A proline in a loop, flanked by an asparagine and a histidine, is the landmark of this site on a DUF5666 domain-containing protein from a Gemmatimonadales bacterium. The site also takes in several strands, a helix bearing arginines, and loops with histidines and aspartates. The binder is a nanobody, numbered sequentially along its chain rather than by an antibody scheme.

Target: MSKLLIGAGVLTGALHHGWADYDSDRAFTLEGTIRKVEYVNPHVLVQVRPAADTTRIWLAVLAPPSRMTRRGLPQDSVRVGQSATLYGYPHREHSDEMRTERITIGDRTTELR

Starting nanobody: QVQLVESGGGLVQPGGSLRLSCAASGITFGGYIAGWYRQAPGKQRELVARSLGEGFIRYADSVKGRFTISRDNDKSTVYLQMNSLKPEDTAVYYCNIKVGGPDDDDEEESWGQGTQVTVSS

Backbone model:
């Protein structure tokens, strides 16, 4: 899975740590309402409308479905309309995108890393 | 192992249209993150369009309303529809695919060879 060489050009796949694209020196908390959910691989995805600025929509990258489920967040537990608090790291290059280390829905906080 | 083959570039007049295709092979069942990037001579590669999931799409401001990323998962193919082309869209366009790696947090990233788009004034 690590490398592939292709005929007329050298095309190589490389392992990429998904957290490296996000800035861990700028950890922050996002509070808002879930507006869209895709419970898919490689990561569960949510759109969050921040309570502090309803003119913005953040894309939050969560854990893979298998980890979400093992940690107590199966597909039907993450729904449009829920209030959520997300702690994580902003993308280094793409605005309004974050990778989520933990998420609070209701009174439960779930670690995603 | 993921192999990417890009096509659809070429020479076009301002205001014209092109459709880029990125055929991926070696993707096992599951999802992937797809993107189109471009690089003009003497400039850094920049994001054009990014699809994290089917409904989670981002565009560079310079292409919003003119370009559309889409995917056909049955064919493992990602498209970039480019309308109302301008000379500043001239660049080599690269397809980028990320799939899940051997660990939950690892991703395998693959790049295409690039396809030239030239918009002549």
């Amino acid at each position: 899975m690590s490398k592939l060489l292709i005929g007329a050009g050298v095309l190589t796949g490389a392992l990429h740590h998904g957290w490296a694209d996000y800035d861990s020196d700028r950890a922050f908390t996002l509070e808002g309402t879930i507006r869209k959910v895709e419970y898919v691989n490689p990561h569960v995805l949510v759109q969050v409308r921040p309570a502090a600025d309803t003119t913005r929509i953040w894309l939050a990258v969560l854990a893979p479905p298998s980890r979400m489920t093992r940690r107590g967040l199966p597909q039907d537990s993450v729904r449009v309309g829920q209030s959520a608090t997300l702690y994580g790291y902003p993308h280094r290059e793409h605005s309004d995108e974050m990778r989520t280390e933990r998420i609070t829905i209701g009174d439960r906080t779930t670690e995603l890393r | 192992q993921v192999q990417l083959v890009e096509s659809g570039g070429g020479l076009v007049q301002p205001g014209g249209s092109l459709r880029l295709s990125c055929a991926a092979s070696g993707i096992t069942f599951g999802g992937y993150i797809a993107g189109w990037y471009r690089q003009a001579p003497g400039k850094q590669r920049e994001l054009v369009a990014r699809s994290l999931g089917e409904g989670f799409i981002r565009y560079a401001d310079s292409v919003k309303g003119r370009f559309t990323i889409s995917r056909d998962n049955d064919k493992s193919t990602v498209y970039l529809q480019m309308n109302s082309l301008k000379p500043e869209d001239t660049a080599v366009y690269y397809c980028n695919i990320k799939v899940g790696g051997p660990d939950d947090d690892d991703e395998e990233e693959s790049w295409g060879q690039g396809t030239q788009v030239t918009v002549s004034s």

Every structure and binding change here comes from computer prediction, not from the lab. In the starting model, the binder's CDR1 touches target P42, the landmark proline. In CDR2, F56 lies against target strand residues K36, E38, L45, V46, Q47 and L59. In CDR3, K98 pairs with target D21, while D104 and D105 pair with target R67. Each trial modifies the running best, and its swaps carry forward only if it takes that place.

Trial 1 swaps G to P at position 100 and E to Y at 108, both in CDR3. Predicted outcome: about the same affinity. The proline only grazes target P42, as the glycine did. The tyrosine settles against target L15, but the binder's E107 loses its hydrogen bond to target H43, so the changes may cancel. The starting design stays.

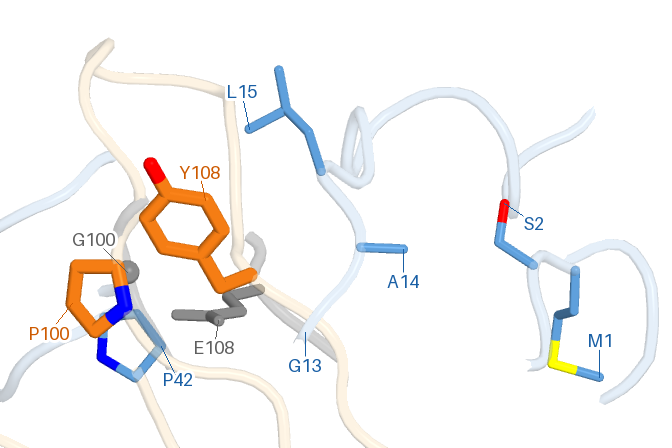
E to Y at 108 and G to P at 100 near target A14, L15 and P42, with old side chains gray, new ones orange and target residues blue. Here and below, any dashes link polar atoms that lie close in one sampled model; a bond that most other predictions lack is treated as absent in the text.

Trial 2 swaps D to G at position 104 and D to S at 105. This variant is predicted to be the stronger binder, and becomes the running best. The aspartates give up their salt bridges to target R67, and position 105 also leaves target G18, W19 and R99. In the shifted pose, however, CDR2's L52 reaches target L59 and its R58 pairs with target E97. Releasing CDR3 may let CDR2 seat better, though neither swap can be credited alone.

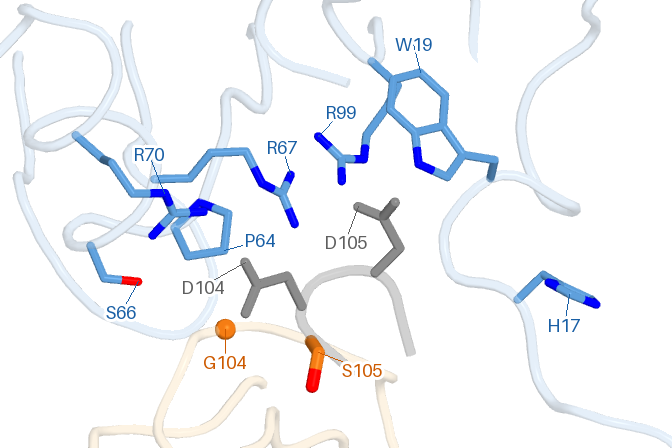
D to G at 104 and D to S at 105, with target W19, R67 and R99.

Trial 3 combines G to P at position 100, G to E at 104 and E to Y at 108. The prediction is a regression from the running best. The proline packs against target P42, the tyrosine against L15, and the glutamate pairs with R67. Yet the binder moves, and its R58 comes off target H94, so the new CDR3 contacts may come at CDR2's expense.

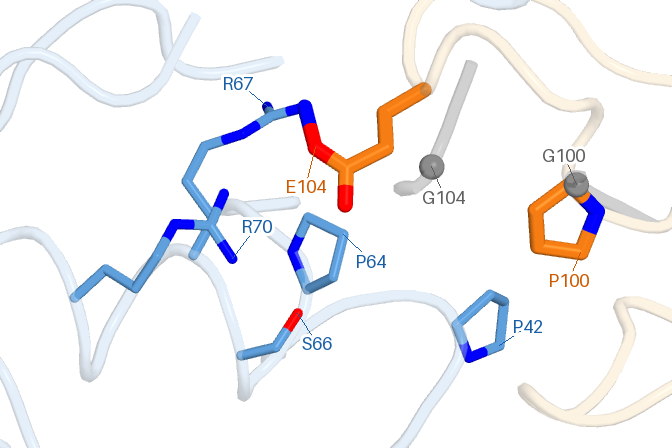
G to E at 104 and G to P at 100 near target P42, P64 and R67, with the old binder laid onto the new pose.

Trial 4 swaps I to P at position 33, G to F at 55 and D to N at 103. Predicted outcome: a large loss of affinity. These positions had touched target P42, K36 and E38, and S66, respectively. The model now finds no reliable placement for the binder, so there are no contacts to identify a culprit.

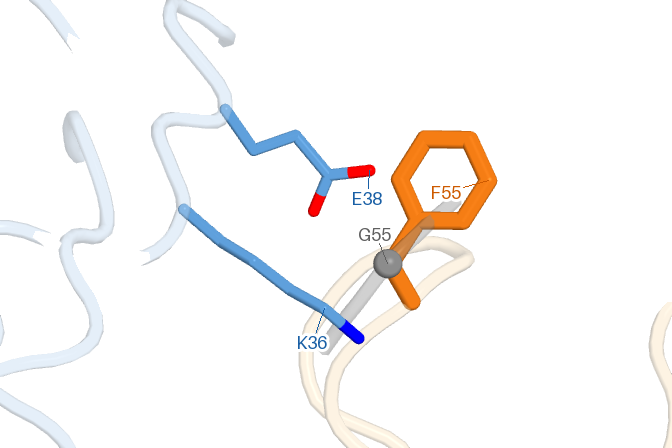
G to F at 55, with target K36 and E38.

Trial 5 makes one swap, G to E at position 104. The variant is modelled as a much weaker binder. Where glycine merely brushed the target, glutamate forms salt bridges with R67 and R99 and a hydrogen bond with W19. But the pose shifts, and the binder's R58 loses target H94 and E97. An attractive charge pair can apparently pull a binder away from a better arrangement.

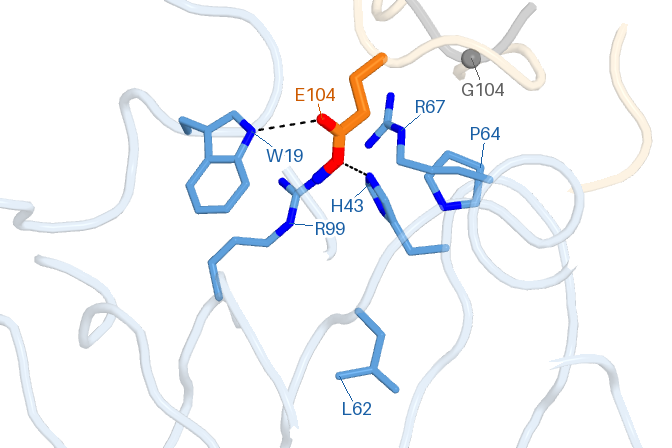
G to E at 104 among target W19, H43, P64, R67 and R99, with the old binder laid onto the new pose.

Trial 6 swaps I to S at position 33, G to T at 55 and S to E at 105. The computed result is an improvement, and this becomes the running best. The serine still rests against target P42. The threonine keeps the backbone hydrogen bonds to target K36 and E38 and adds a side-chain bond to E38, a natural partner for a hydroxyl. The glutamate only skims target R67. As the pose adjusts, the binder's R58 gains a salt bridge to target D96. The credit belongs to the set.

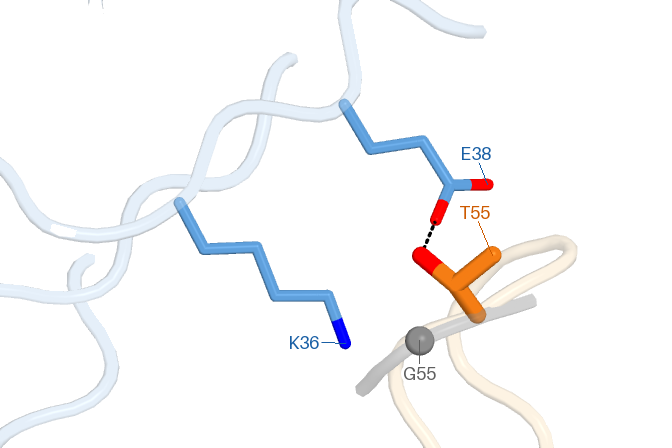
G to T at 55, with target K36 and E38.

Trial 7 swaps Y to F at position 32, in CDR1. Predicted outcome: a gain of affinity, making a new running best. Either ring has only glancing contact with target N41 and P42, so local contacts do not explain why removing the hydroxyl helps. The effect may be indirect, since the binder's E105 now pairs with target R70 and its D103 moves a backbone hydrogen bond from target R67 to S66.

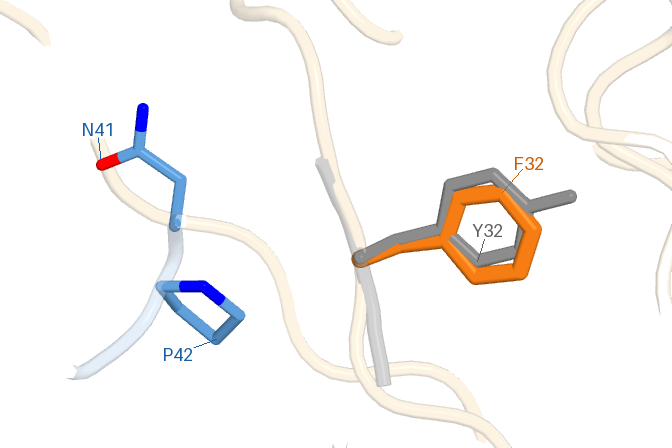
Y to F at 32, with target N41 and P42.

Trial 8 swaps D to L at position 106 and E to Q at 107. The variant is expected to bind more weakly. The leucine finds target H17, where the aspartate had no lasting partner, but the glutamine loses the glutamate's hydrogen bond to the backbone of target G18. The pose shifts, and the added packing seems not to compensate.

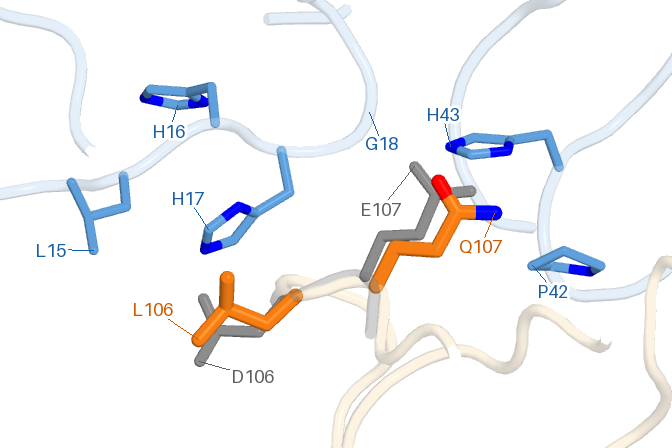
E to Q at 107 and D to L at 106, with target H17, G18, P42 and H43.

Trial 9 swaps S to G at position 33 and R to Q at 58. The prediction falls far below the running best. Glycine has no side chain to lay against target P42. Neutral glutamine keeps neither the arginine's salt bridges to target D96 and E97 nor its packing on H94. The binder's G30 also loses its backbone bond to target N41. Either swap could be responsible.

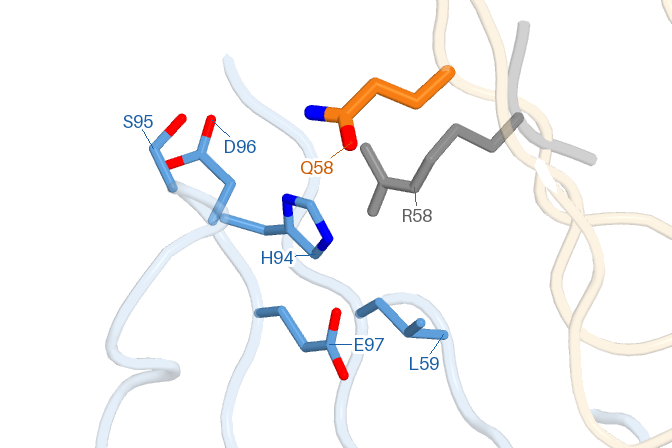
R to Q at 58, with target H94, D96 and E97.

Trial 10 swaps D to S at position 103, G to R at 104 and D to L at 106. Predicted outcome: a steep drop in affinity. The leucine packs against target H16 and H17, but position 103 loses its bond to target S66. The arginine keeps the backbone bond to target R67 while bringing positive charge toward an already positive helix, which may be unfavorable. The binder's R58 also leaves target H94 and D96.

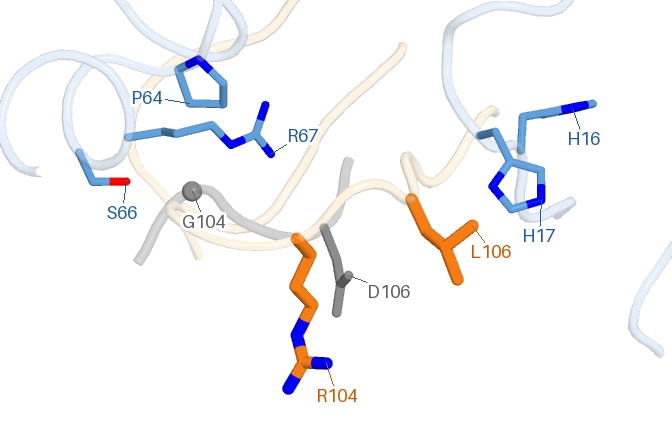
D to L at 106 and G to R at 104, with target H16, H17, S66 and R67.

Trial 11 swaps only R to N at position 58. This variant is the weaker binder in the prediction. Short, uncharged asparagine just grazes target L59 and E97, in place of the arginine's hold on H94, D96 and E97. The binder's R50 picks up H94 and E97 in a shifted pose without rescuing the result. This acidic patch appears to favor a long, positive side chain at 58.

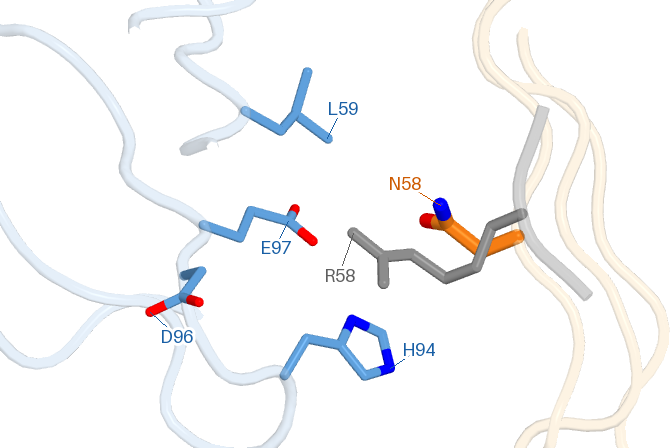
R to N at 58, with target L59, H94, D96 and E97.

Trial 12 swaps T to W at position 55, E to W at 105 and E to F at 109. The model gives a large regression. W55 packs against target K36 and E38 but gives up the backbone bond to K36 and the hydroxyl bond to E38. W105 cannot keep the salt bridges to target R67 and R70, while F109 gains target H17. Taken together, the rings seem poor replacements for polar contacts.

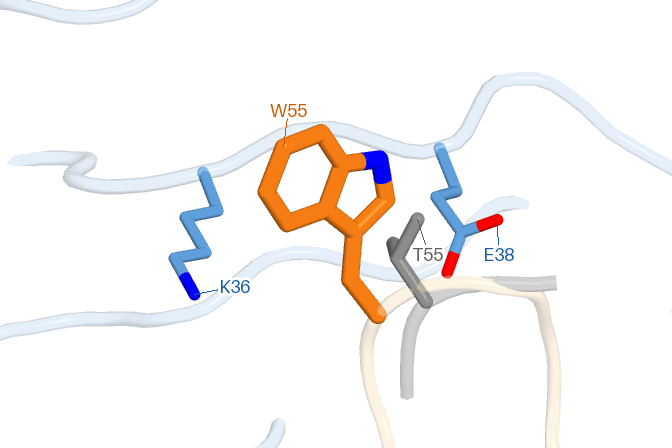
T to W at 55, with target K36 and E38.

Trial 13 swaps T to G at position 55, R to K at 58 and E to Y at 107. Predicted outcome: much lower affinity. The tyrosine spreads over target H16, H17 and G18 and bonds to D21. Glycine, however, loses the side-chain bond to target E38, and lysine bonds to the backbone of target S95 instead of pairing with D96 and E97. CDR1 slips off target N41 and P42, so a well-engaged tyrosine may again mean a displaced binder.

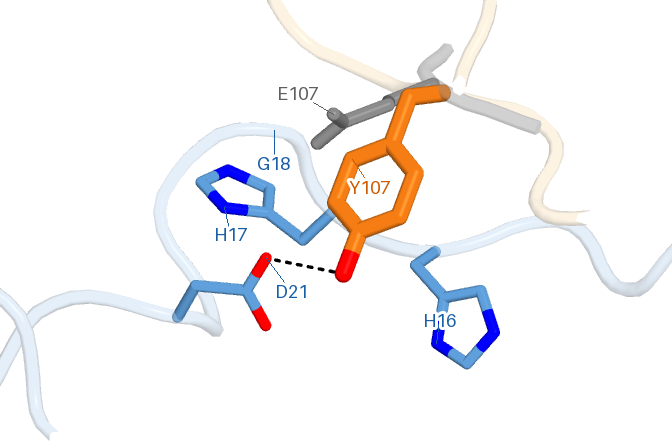
E to Y at 107 by target H16, H17, G18 and D21, with the old binder laid onto the new pose.

Trial 14 swaps F to E at position 32 and K to E at 98. The variant is computed to be a far weaker binder. E32 packs against target P42, although the binder's S33 loses that contact. At 98, a salt bridge to target D21 gives way to like charges close together. Repulsion is a plausible cause, but the swaps are not separated.

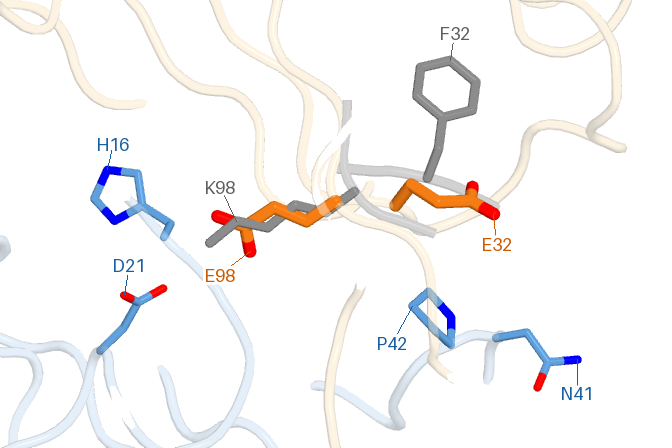
K to E at 98 and F to E at 32 near target D21, N41 and P42, with the old binder laid onto the new pose.

Trial 15 swaps G to R at position 31 and D to S at 106. The predicted result is a large step down. The swapped residues' own contacts do not explain it: 31 still just brushes target N41, and 106 still has no stable partner. The pose shifts, and backbone bonds from the binder's G30 to target N41 and from its G104 to target R67 disappear, which hints at altered loop shape.

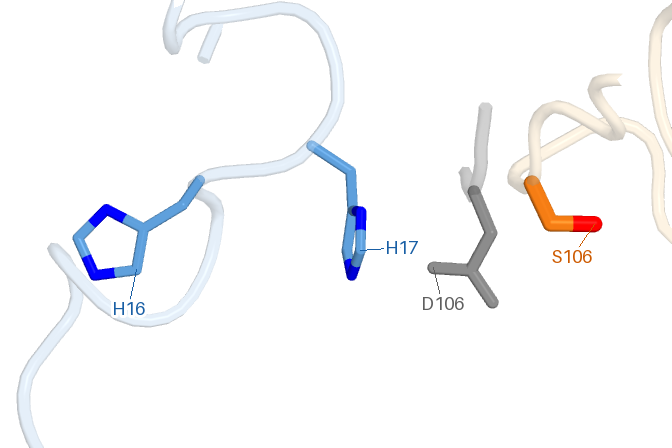
D to S at 106, with target H16 and H17.

Trial 16 swaps E to S at position 105. Predicted outcome: essentially no change in affinity, so the glutamate stays. Serine gives up the salt bridges to target R67 and R70 at no evident cost. Such pairs may add little when water solvates the charges well. This also suggests that trial 6 owed more to its swaps at 33 and 55.

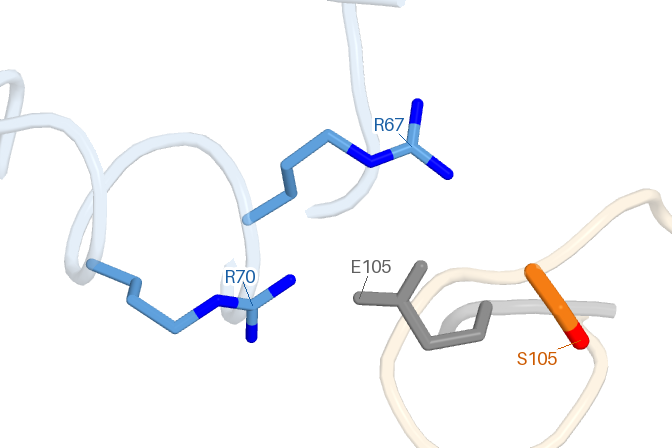
E to S at 105, with target R67 and R70.

Trial 17 swaps F to Y at position 56, R to K at 58 and K to M at 98. The variant is predicted to bind much more weakly. Of the phenylalanine's broad footing on the target strands, tyrosine keeps only L59, perhaps because its hydroxyl fits poorly. Lysine again bonds to the backbone of target S95 instead of the acids, and methionine cannot pair with target D21. The blame cannot be divided.

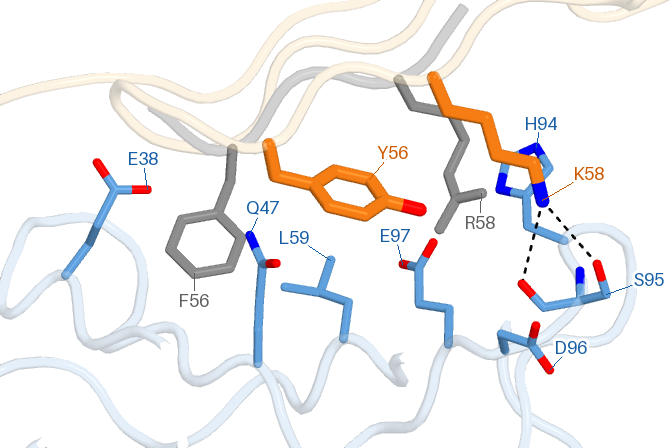
F to Y at 56 and R to K at 58, with target E38, Q47, L59 and H94 through E97.

The overall best is the trial 7 design, predicted with a confident interface and far stronger binding than the start. It carries F32, S33, T55, G104 and E105.

Final nanobody: QVQLVESGGGLVQPGGSLRLSCAASGITFGGFSAGWYRQAPGKQRELVARSLGETFIRYADSVKGRFTISRDNDKSTVYLQMNSLKPEDTAVYYCNIKVGGPDGEDEEESWGQGTQVTVSS

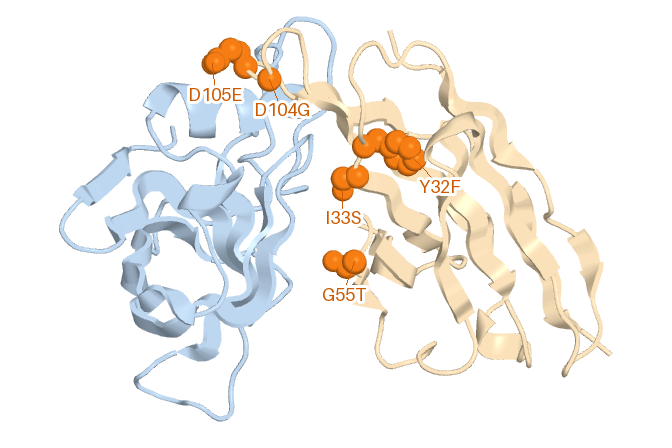
The final complex, with the target pale blue, the binder pale orange and side chains that differ from the start as orange spheres.

The predictions favor an interface carried by CDR2: phenylalanine at 56 across the target strands, threonine at 55 bonding to target K36 and E38, and arginine at 58 against target H94, D96 and E97. Of these, only the arginine is tested alone. Around that core, they favor phenylalanine over tyrosine at 32, and designs that keep G30 and S33 against target N41 and P42 and lysine at 98 opposite target D21. Near the target's arginine helix, glycine suits position 104, while 105 accepts glutamate or serine.

The predictions argue against glutamate at 104 and a short, neutral residue at 58. Large rings at 55 and an acid at 98 are also suspect, though they appear only alongside other swaps. Extra CDR3 packing on target L15 through H17 brings no predicted gain in any combination tried, and a new contact seems worth little if it unseats CDR1 or CDR2.